Interviewer: The target is a DUF3717 domain-containing protein from Burkholderiaceae: MNTGTILSIDQLERAINIWRARQPSVEGDPILCREARVLAEPYALMILSRETQIDAAHLSDTQRAAFDGAFSR

The starting nanobody, numbered sequentially along its chain, is: EVQVVESGGGLVQPGGSLRLSCAASGFTSGFGYVSIGWYRQAPGNQHERVAIIFDSGKTHYPDSVKGRFTISRDNAKNTGYLQMNSLKSEDTAVYYCAAHDIADLGGAYWGQGTQVTVSS

Backbone model:
């Protein structure tokens, strides 16, 4: 994990939307797929904290994997 | 339509307690997908985050209130609560509830605020 890497709220939103487009529904959470759901928590934190950036070091391993997976080729 | 309404404010002596309520309704996805934040604004100060409870039930507090304030939720009543104990004069502020639907990538909905005054 890169120390000092900063993620914007727009990058999180984009990652969530990419996952929603790939898997529009999931059994047990019909509104968000698993990866989008995992990213929704740091997004909610940023919204409720009125912050537009977070340090990537604060993401869990599961959250970071979901974020990176949205942009993998 | 979405409504966020705070209640429970009032005048209390130092060392006293209050419980604030935040009724959050009208979210398309239902309250189970809603995260609740409490904020406060004193005259002349920047507003300060006081507590967050996520839809998962996880909580987050700044050091200024940790150990004194407890945020909770009752999903059956579409309501979040802020229990404030050991109140100090510096806790005097208007307290605002904010609600965010995690299924909606928009911003948060804010209530109109409830006044808390801690004074001897």
């Amino acid at each position: 994990m890169n120390t000092g890497t900063i993620l914007s709220i727009d990058q999180l939103e984009r990652a969530i939307n990419i996952w929603r487009a790939r898997q529009p529904s999931v059994e047990g959470d019909p509104i968000l797929c698993r990866e989008a759901r995992v990213l929704a928590e740091p997004y909610a934190l940023m919204i409720l904290s009125r912050e537009t950036q977070i340090d990537a070091a604060h993401l869990s391993d599961t959250q970071r994997a979901a974020f990176d997976g949205a942009f993998s080729r | 339509e979405v409504q966020v309404v705070e209640s429970g404010g009032g005048l209390v002596q130092p060392g006293g307690s209050l419980r604030l309520s935040c009724a959050a309704s009208g979210f398309t996805s239902g309250f189970g997908y809603v995260s609740i934040g409490w904020y406060r604004q004193a005259p002349g100060n920047q507003h300060e985050r006081v507590a967050i409870i996520f839809d998962s039930g996880k909580t987050h507090y700044p050091d200024s209130v940790k150990g004194r304030f407890t945020i909770s939720r009752d999903n059956a009543k579409n309501t979040g609560y802020l229990q404030m104990n050991s109140l100090k004069s510096e806790d005097t502020a208007v307290y605002y509830c904010a609600a965010h639907d995690i299924a909606d990538l928009g911003g948060a909905y804010w209530g109109q605020g409830t006044q808390v005054t801690v004074s001897s």

Designer: Every structure and binding effect here is computed rather than measured.

Interviewer: The binder's S35, in CDR1, grazes target A44 and L48. What does S35R do to the strength of the complex?

Designer: It is predicted to weaken it greatly, and no reliable bound arrangement emerges. Arginine is probably too long for the space beside the target helix.

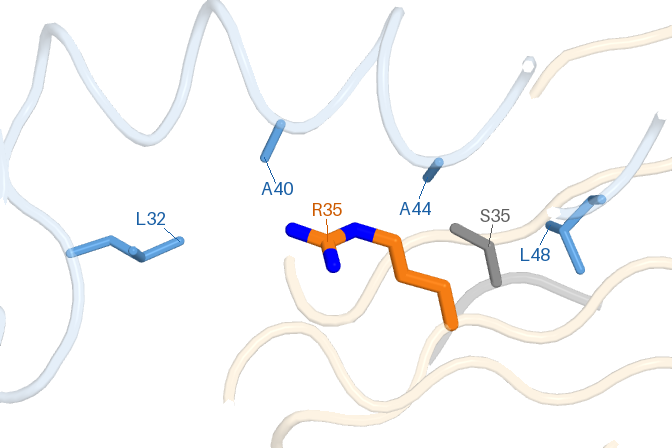
S35R near target A44 and L48, with the old side chain gray, the new one orange and target residues blue. The close-ups each come from a single predicted structure, whose polar contacts are dashed; the text goes by what most predictions agree on, which may be fewer bonds.

Interviewer: In CDR2, F54 rests against target E41, A44 and L45. Is the binder weaker or stronger with F54L?

Designer: Stronger, by prediction, so this becomes the best design so far. Leucine keeps target E41 and A44 but gives up L45, and binder Y39 loses its hydrogen bond to the target's S49 backbone. The contacts don't explain the gain, though a smaller side chain may fit more easily.

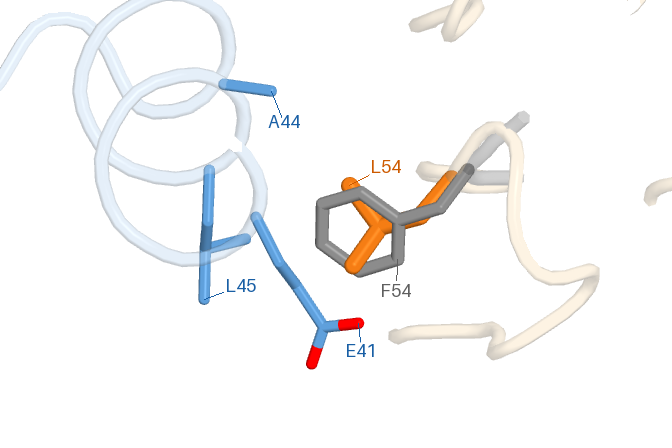
F54L beside target E41, A44 and L45.

Interviewer: In CDR3, A98 skims target L48, and D104 has no stable partner. Binder L105 lies against target E13, I16 and Y43, its backbone hydrogen-bonding to that tyrosine. Would A98W+D104M+L105Y tighten or loosen the grip?

Designer: Loosen it sharply, the predictions say, leaving no trustworthy placement. The new aromatic rings may crowd the loop, but no single swap can be blamed.

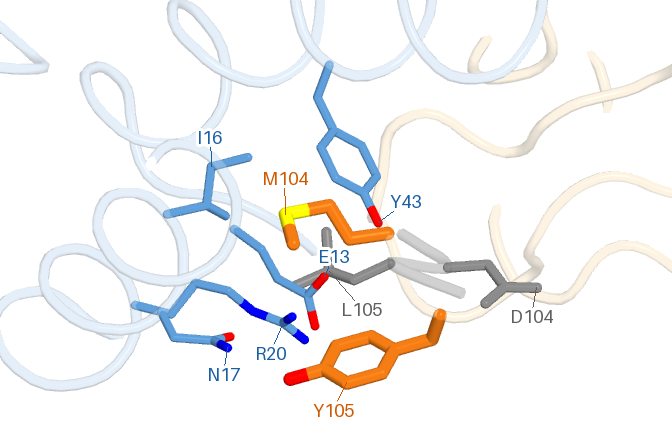
L105Y and D104M laid onto the earlier design's pose, near target E13, I16 and Y43.

Interviewer: Binder Y33 touches target I31 and R37, binder A103 also meets I31, and binder L105 sits as before. How does Y33D+A103P+L105I fare against the best design so far?

Designer: This mutant is predicted to fare worse. D33 forms a salt bridge with target R37, and P103's backbone bonds to target R20. I105 keeps leucine's packing partners but loses the backbone bond, while binder I102 leaves target R37. The new polar contacts apparently don't repay the losses.

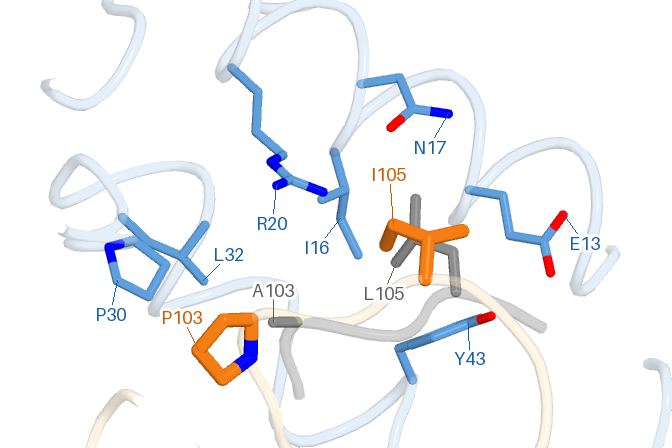
L105I and A103P near target E13, I16, R20 and Y43.

Interviewer: Binder I36 brushes target L48, D55 forms a salt bridge with target R37, and D104 remains unengaged. Your verdict on I36L+D55F+D104E: tighter, looser or the same?

Designer: Tighter in the predictions, and all three swaps carry forward. F55 lies against target A40 and E41, while L36 and E104 only graze target L48 and Y43, respectively. Binder I52 gains packing with target S49, and binder S56 a hydrogen bond to target E41. Trading a possibly exposed salt bridge for ring packing may help, though that swap isn't isolated.

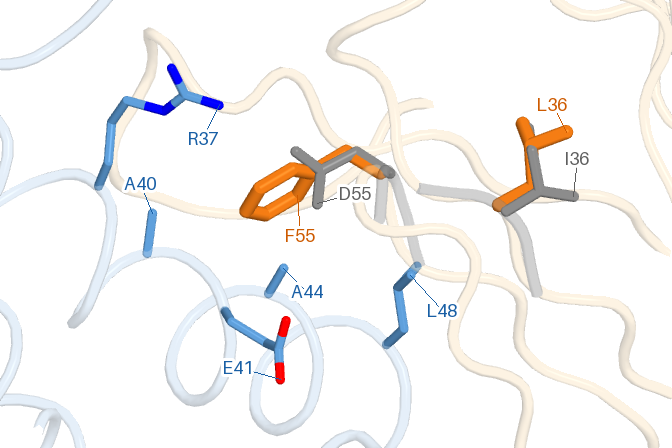
D55F and I36L near target R37, A40, E41 and L48.

Interviewer: Binder L36 hardly reaches target L48. What does L36K do to the complex?

Designer: It weakens the modelled complex. Lysine makes the same faint contact, so the interface offers no explanation. This side chain probably points into the nanobody's core, where a charge is costly.

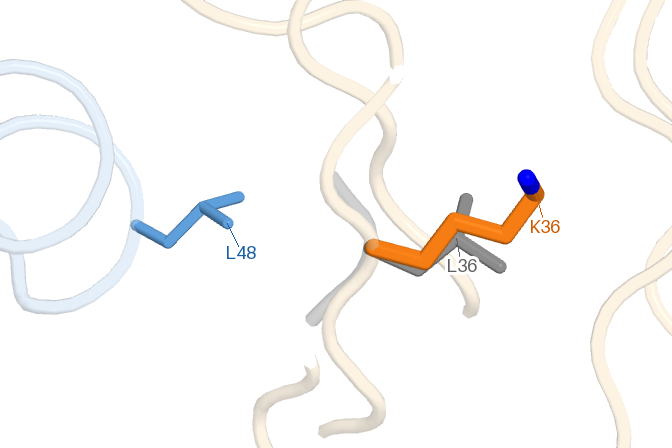
L36K near target L48.

Interviewer: Binder S35 skims target A44 and L48, F55 covers target A40 and E41, and G106's backbone bonds to target Y43. Weaker or stronger with S35I+F55Y+G106A?

Designer: Much weaker, as computed, with no dependable pose. Crowding at binder position 35 would echo S35R, but the other swaps may contribute.

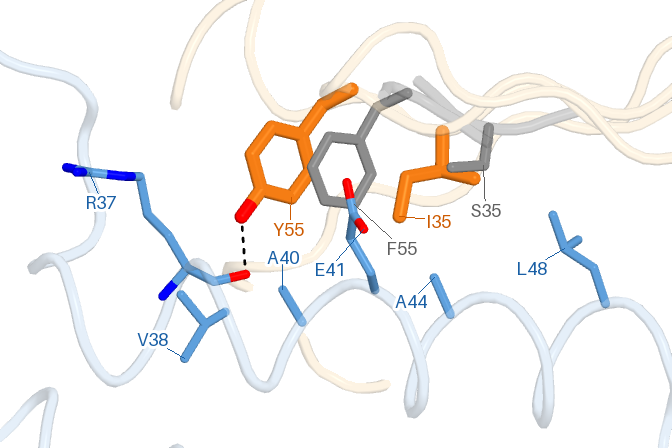
F55Y and S35I near target A40, E41, A44 and L48.

Interviewer: Binder Y33 rests on target I31, with F55 and G106 placed as before. Would Y33D+F55D+G106E tighten or loosen the hold?

Designer: It is expected to loosen it. D33 pairs with target R37, but D55 only brushes that arginine, and E106 merely skims target Y43 and I47. Binder L105 regains its backbone bond to target Y43, while binder S56 loses its bond to target E41. Removing the ring at 55 plausibly costs more than the salt bridge returns.

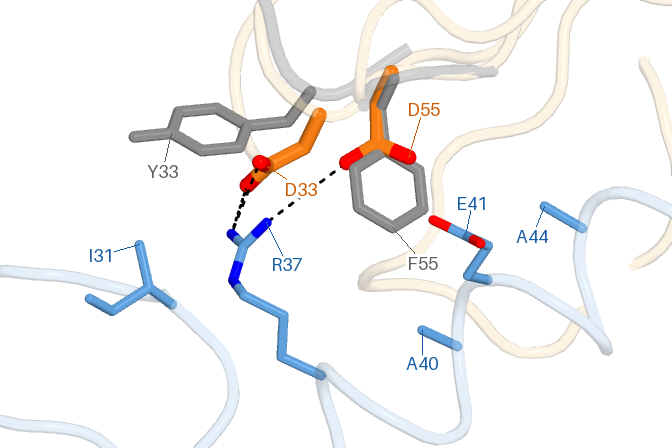
F55D and Y33D near target I31, R37, A40 and E41.

Interviewer: Binder G37 just reaches target L48, L105 sits against target E13, I16 and Y43, and G106 bonds to that tyrosine. How does the G37P+L105I+G106L mutant compare?

Designer: Far worse, by prediction. P37 presses on target L48, and binder Y33 and F55 pick up target L32 and R37, respectively. But I105 loses target I16, L106 disengages, binder I52 leaves target L45 and S49, and binder H100 leaves target Y43. Proline may distort its strand and shift the binding face.

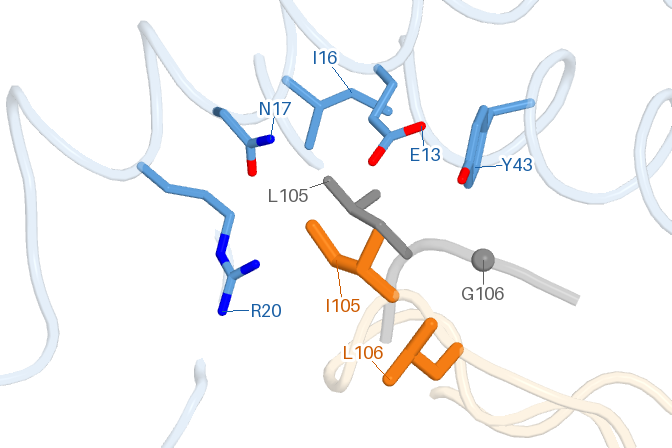
L105I and G106L near target E13, I16 and Y43.

Interviewer: Binder I52 nestles against target L45, L48 and S49, S56 bonds to target E41, and Y33 touches target I31. Is Y33V+I52L+S56P tighter, looser or the same?

Designer: Far looser, as modelled. V33 and P56 have no lasting contacts, and L52 keeps only target L48. Binder R49 gains a bond to target S49, but binder F55 and H60 lose their packing. Proline lacks serine's hydroxyl and, together with the changed branching at 52, may unseat CDR2.

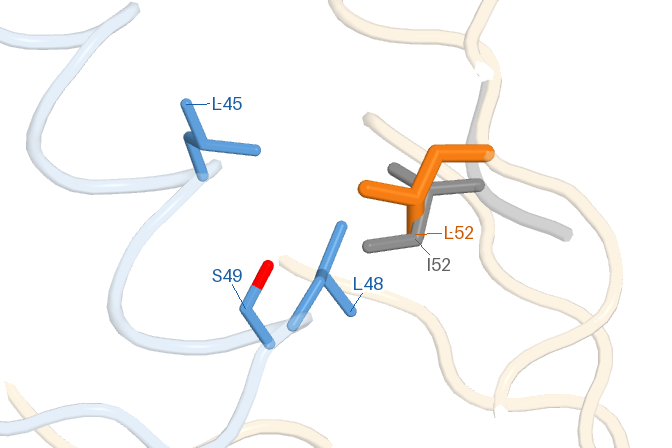
I52L beside target L45, L48 and S49.

Interviewer: Take binder G37 and I52 again, both near target L48, and S56, bonded to target E41. What does G37V+I52F+S56H do to binding?

Designer: Predicted binding drops steeply. V37 meets target L48, F52 meets target L45 and L48, and H56 keeps the hydrogen bond. However, binder L54 loses target A44, and binder F55 trades target E41 for R37. The added bulk may push CDR2 out of place.

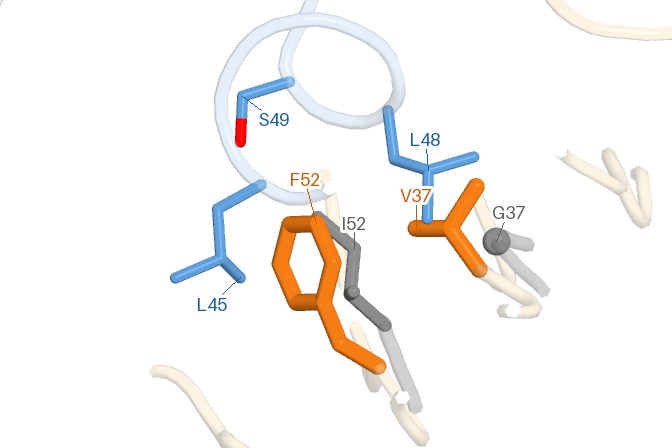
I52F and G37V beside target L45, L48 and S49.

Interviewer: Binder A103 grazes target R20 and P30, while Y33 and G106 contact target I31 and Y43, respectively. Weaker or stronger with Y33H+A103I+G106Y?

Designer: Neither, in the predictions, so this mutant isn't kept. I103 leans on target P30 and bonds through its backbone to target R20. H33 only brushes target I31 and R37, and Y106 target E13 and Y43. Gains and losses may cancel.

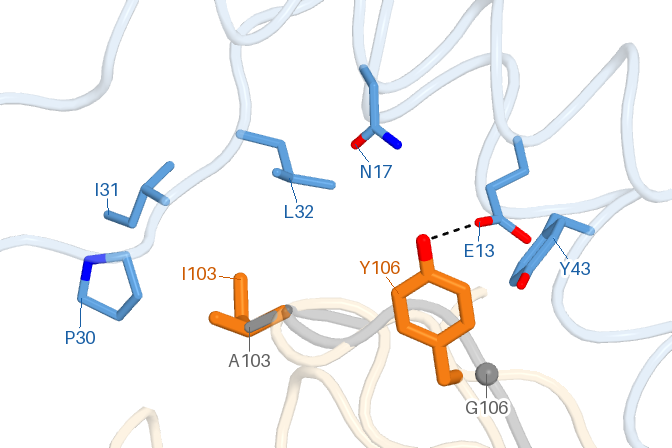
G106Y and A103I near target E13, P30 and Y43.

Interviewer: Given binder G106's backbone bond to target Y43, would G106L alone tighten or loosen the grip?

Designer: Neither is expected, and glycine stays. Leucine finds no stable partner, so that bond seems dispensable. This suggests G37P+L105I+G106L suffers from its other swaps or from the combination.

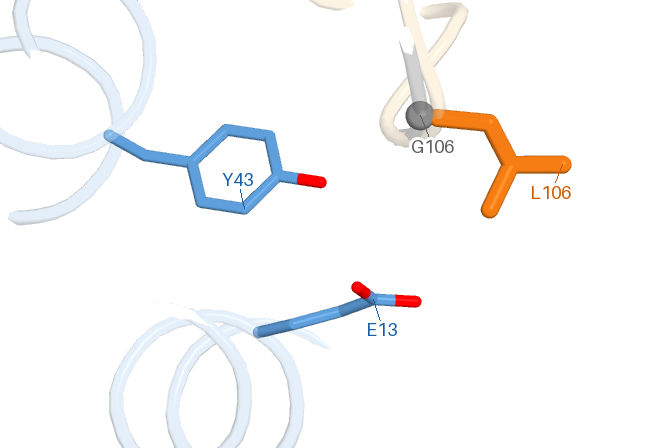
G106L near target E13 and Y43.

Interviewer: Binder I52 meets target L45, L48 and S49, F55 meets target A40 and E41, and L105 meets target E13, I16 and Y43. How does I52V+F55R+L105V fare?

Designer: Much worse, as computed. V52 loses target S49, V105 loses target Y43, and R55 scarcely reaches target E41. The valines are probably too short, and arginine seems a poor substitute for the ring.

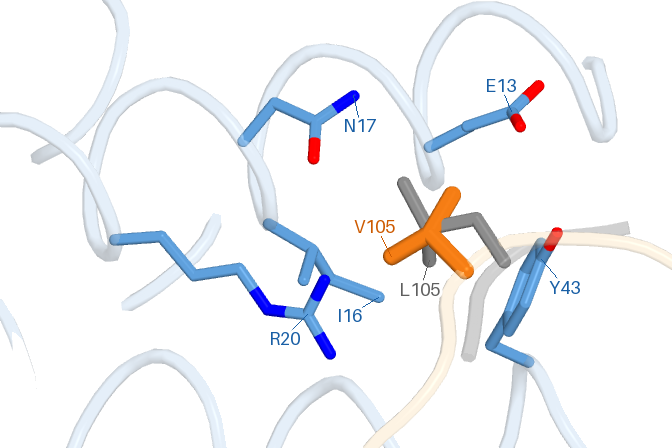
L105V near target E13, I16 and Y43.

Interviewer: Binder G37 lies just within reach of target L48, while S56 and G106 hydrogen-bond to target E41 and Y43, respectively. Is G37D+S56R+G106Y tighter, looser or the same?

Designer: Much looser, by prediction, and the binder can't be placed reliably. A charge beside the nonpolar target L48 would be costly, and every mutant replacing G37 so far fares badly. Still, that swap never comes alone, and the long arginine at 56 may share the blame.

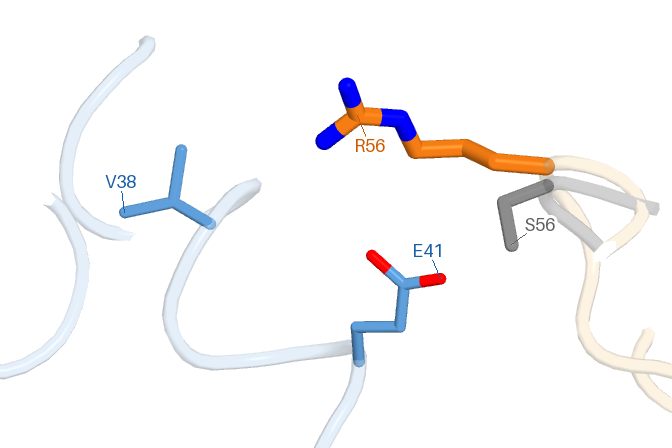
S56R near target V38 and E41.

Interviewer: Binder Y33 leans on target I31. What does Y33I do to the strength of the complex?

Designer: Nothing notable in the predictions, so it isn't adopted. Isoleucine only grazes target R37, while binder F55 adds target A44. The tyrosine's packing appears to contribute little.

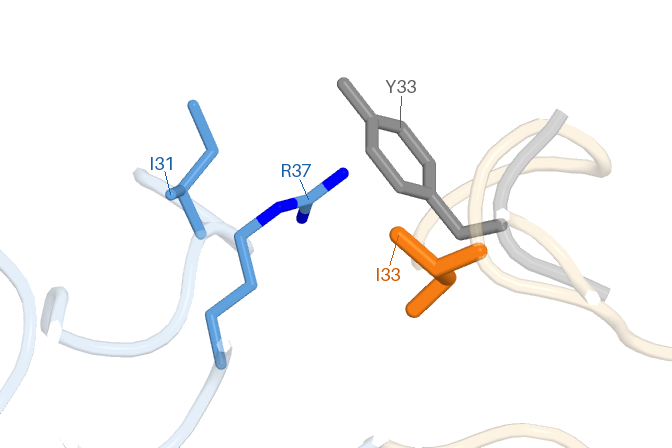
Y33I near target I31 and R37.

Interviewer: In CDR3, G107 brushes target I47. Is the binder weaker or stronger with G107F?

Designer: Neither, as modelled, and the best design so far stands. Even the large ring makes only glancing contact with target I47, so it probably points away and buries little new surface.

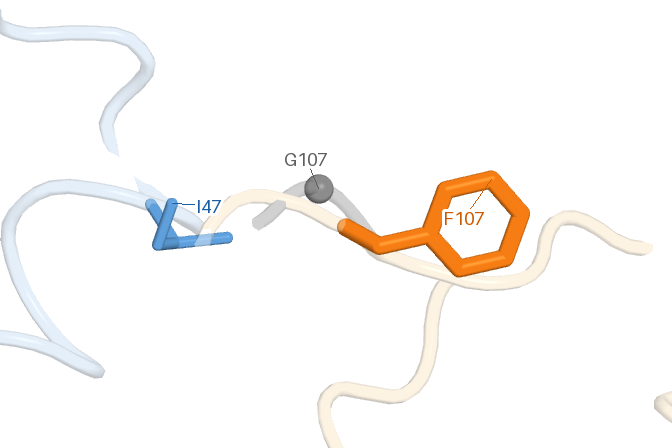
G107F near target I47.

Interviewer: Binder I52 and F55 lie along the target helix that carries E41 and L48, and L105 rests on target E13, I16 and Y43. Would I52L+F55R+L105R tighten or loosen the grip?

Designer: It is predicted to loosen it greatly. L52 holds only target L48, and R55 finds no lasting partner. R105 lies against target E13 and forms a salt bridge with it, but gives up target I16 and Y43. That charge pair probably can't replace so much nonpolar packing.

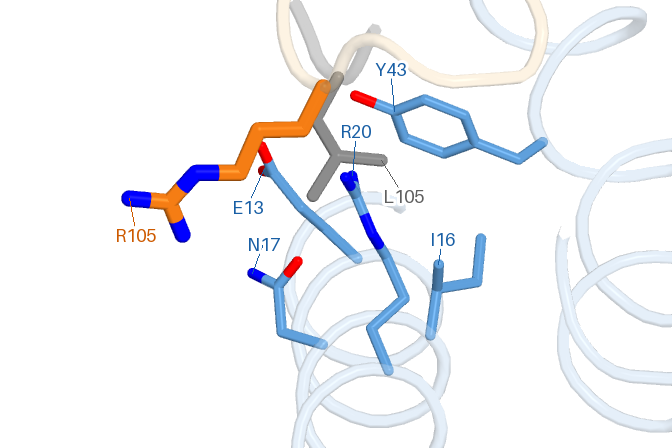
L105R near target E13, I16 and Y43.

Interviewer: Binder Y33 touches target I31, S56 bonds to target E41, and A108, in CDR3, skims target I47 and L48. How does Y33N+S56T+A108P fare against the best design so far?

Designer: It fares better in the predictions, and all three swaps are kept. N33 hydrogen-bonds to target R37. T56 keeps the bond to target E41 and also rests against it, while P108 settles onto target I47 and L48. Threonine's methyl and proline's ring may fill small gaps, and proline may stiffen the loop, but the credit can't be divided.

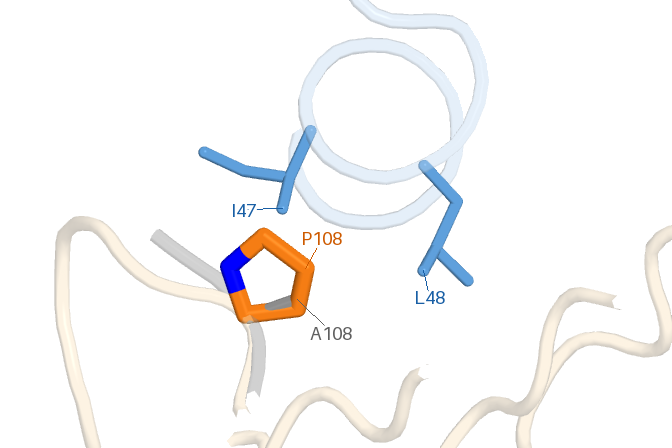
A108P beside target I47 and L48.

Interviewer: Which design is best overall?

Designer: That last mutant, which carries Y33N+I36L+F54L+D55F+S56T+D104E+A108P. It is predicted to bind far better than the starting nanobody, with moderate confidence in the modelled interface. Its sequence is: EVQVVESGGGLVQPGGSLRLSCAASGFTSGFGNVSLGWYRQAPGNQHERVAIILFTGKTHYPDSVKGRFTISRDNAKNTGYLQMNSLKSEDTAVYYCAAHDIAELGGPYWGQGTQVTVSS

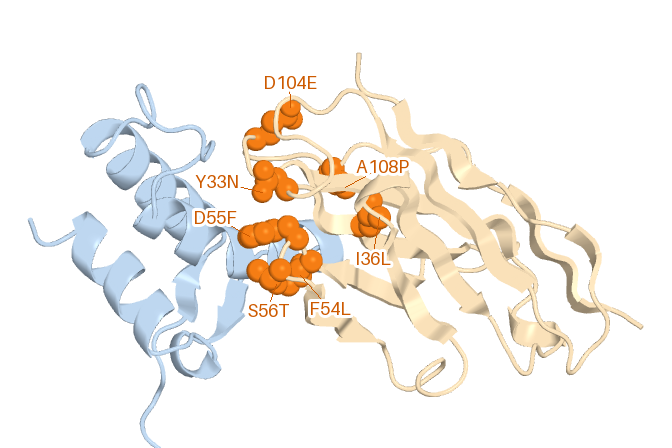
The whole final complex, with the target pale blue, the binder pale orange and the side chains that differ from the start as orange spheres.

Interviewer: What does this target want from a binder?

Designer: The predictions favor close, largely nonpolar packing along the target helix from A40 to S49. In CDR2, that means isoleucine at 52, leucine over phenylalanine at 54, and phenylalanine at 55. Binder Y39, H60, H100, I102 and P108 extend the coverage, while leucine at 105 spans target E13, I16 and Y43. Modest polar side chains seem to suit the charged target residues, with binder N33 meeting R37 and binder T56 meeting E41.

They disfavor bulk at binder 35, charge at 36, 55 or 105, and replacing G37 or I52, though much of that evidence comes from combined swaps. Binder 106 and 107 accept larger side chains without a predicted gain. Mutants that give up packing for a salt bridge consistently fare worse in the predictions, so the favored course is to preserve the packing and add hydrogen bonds around it.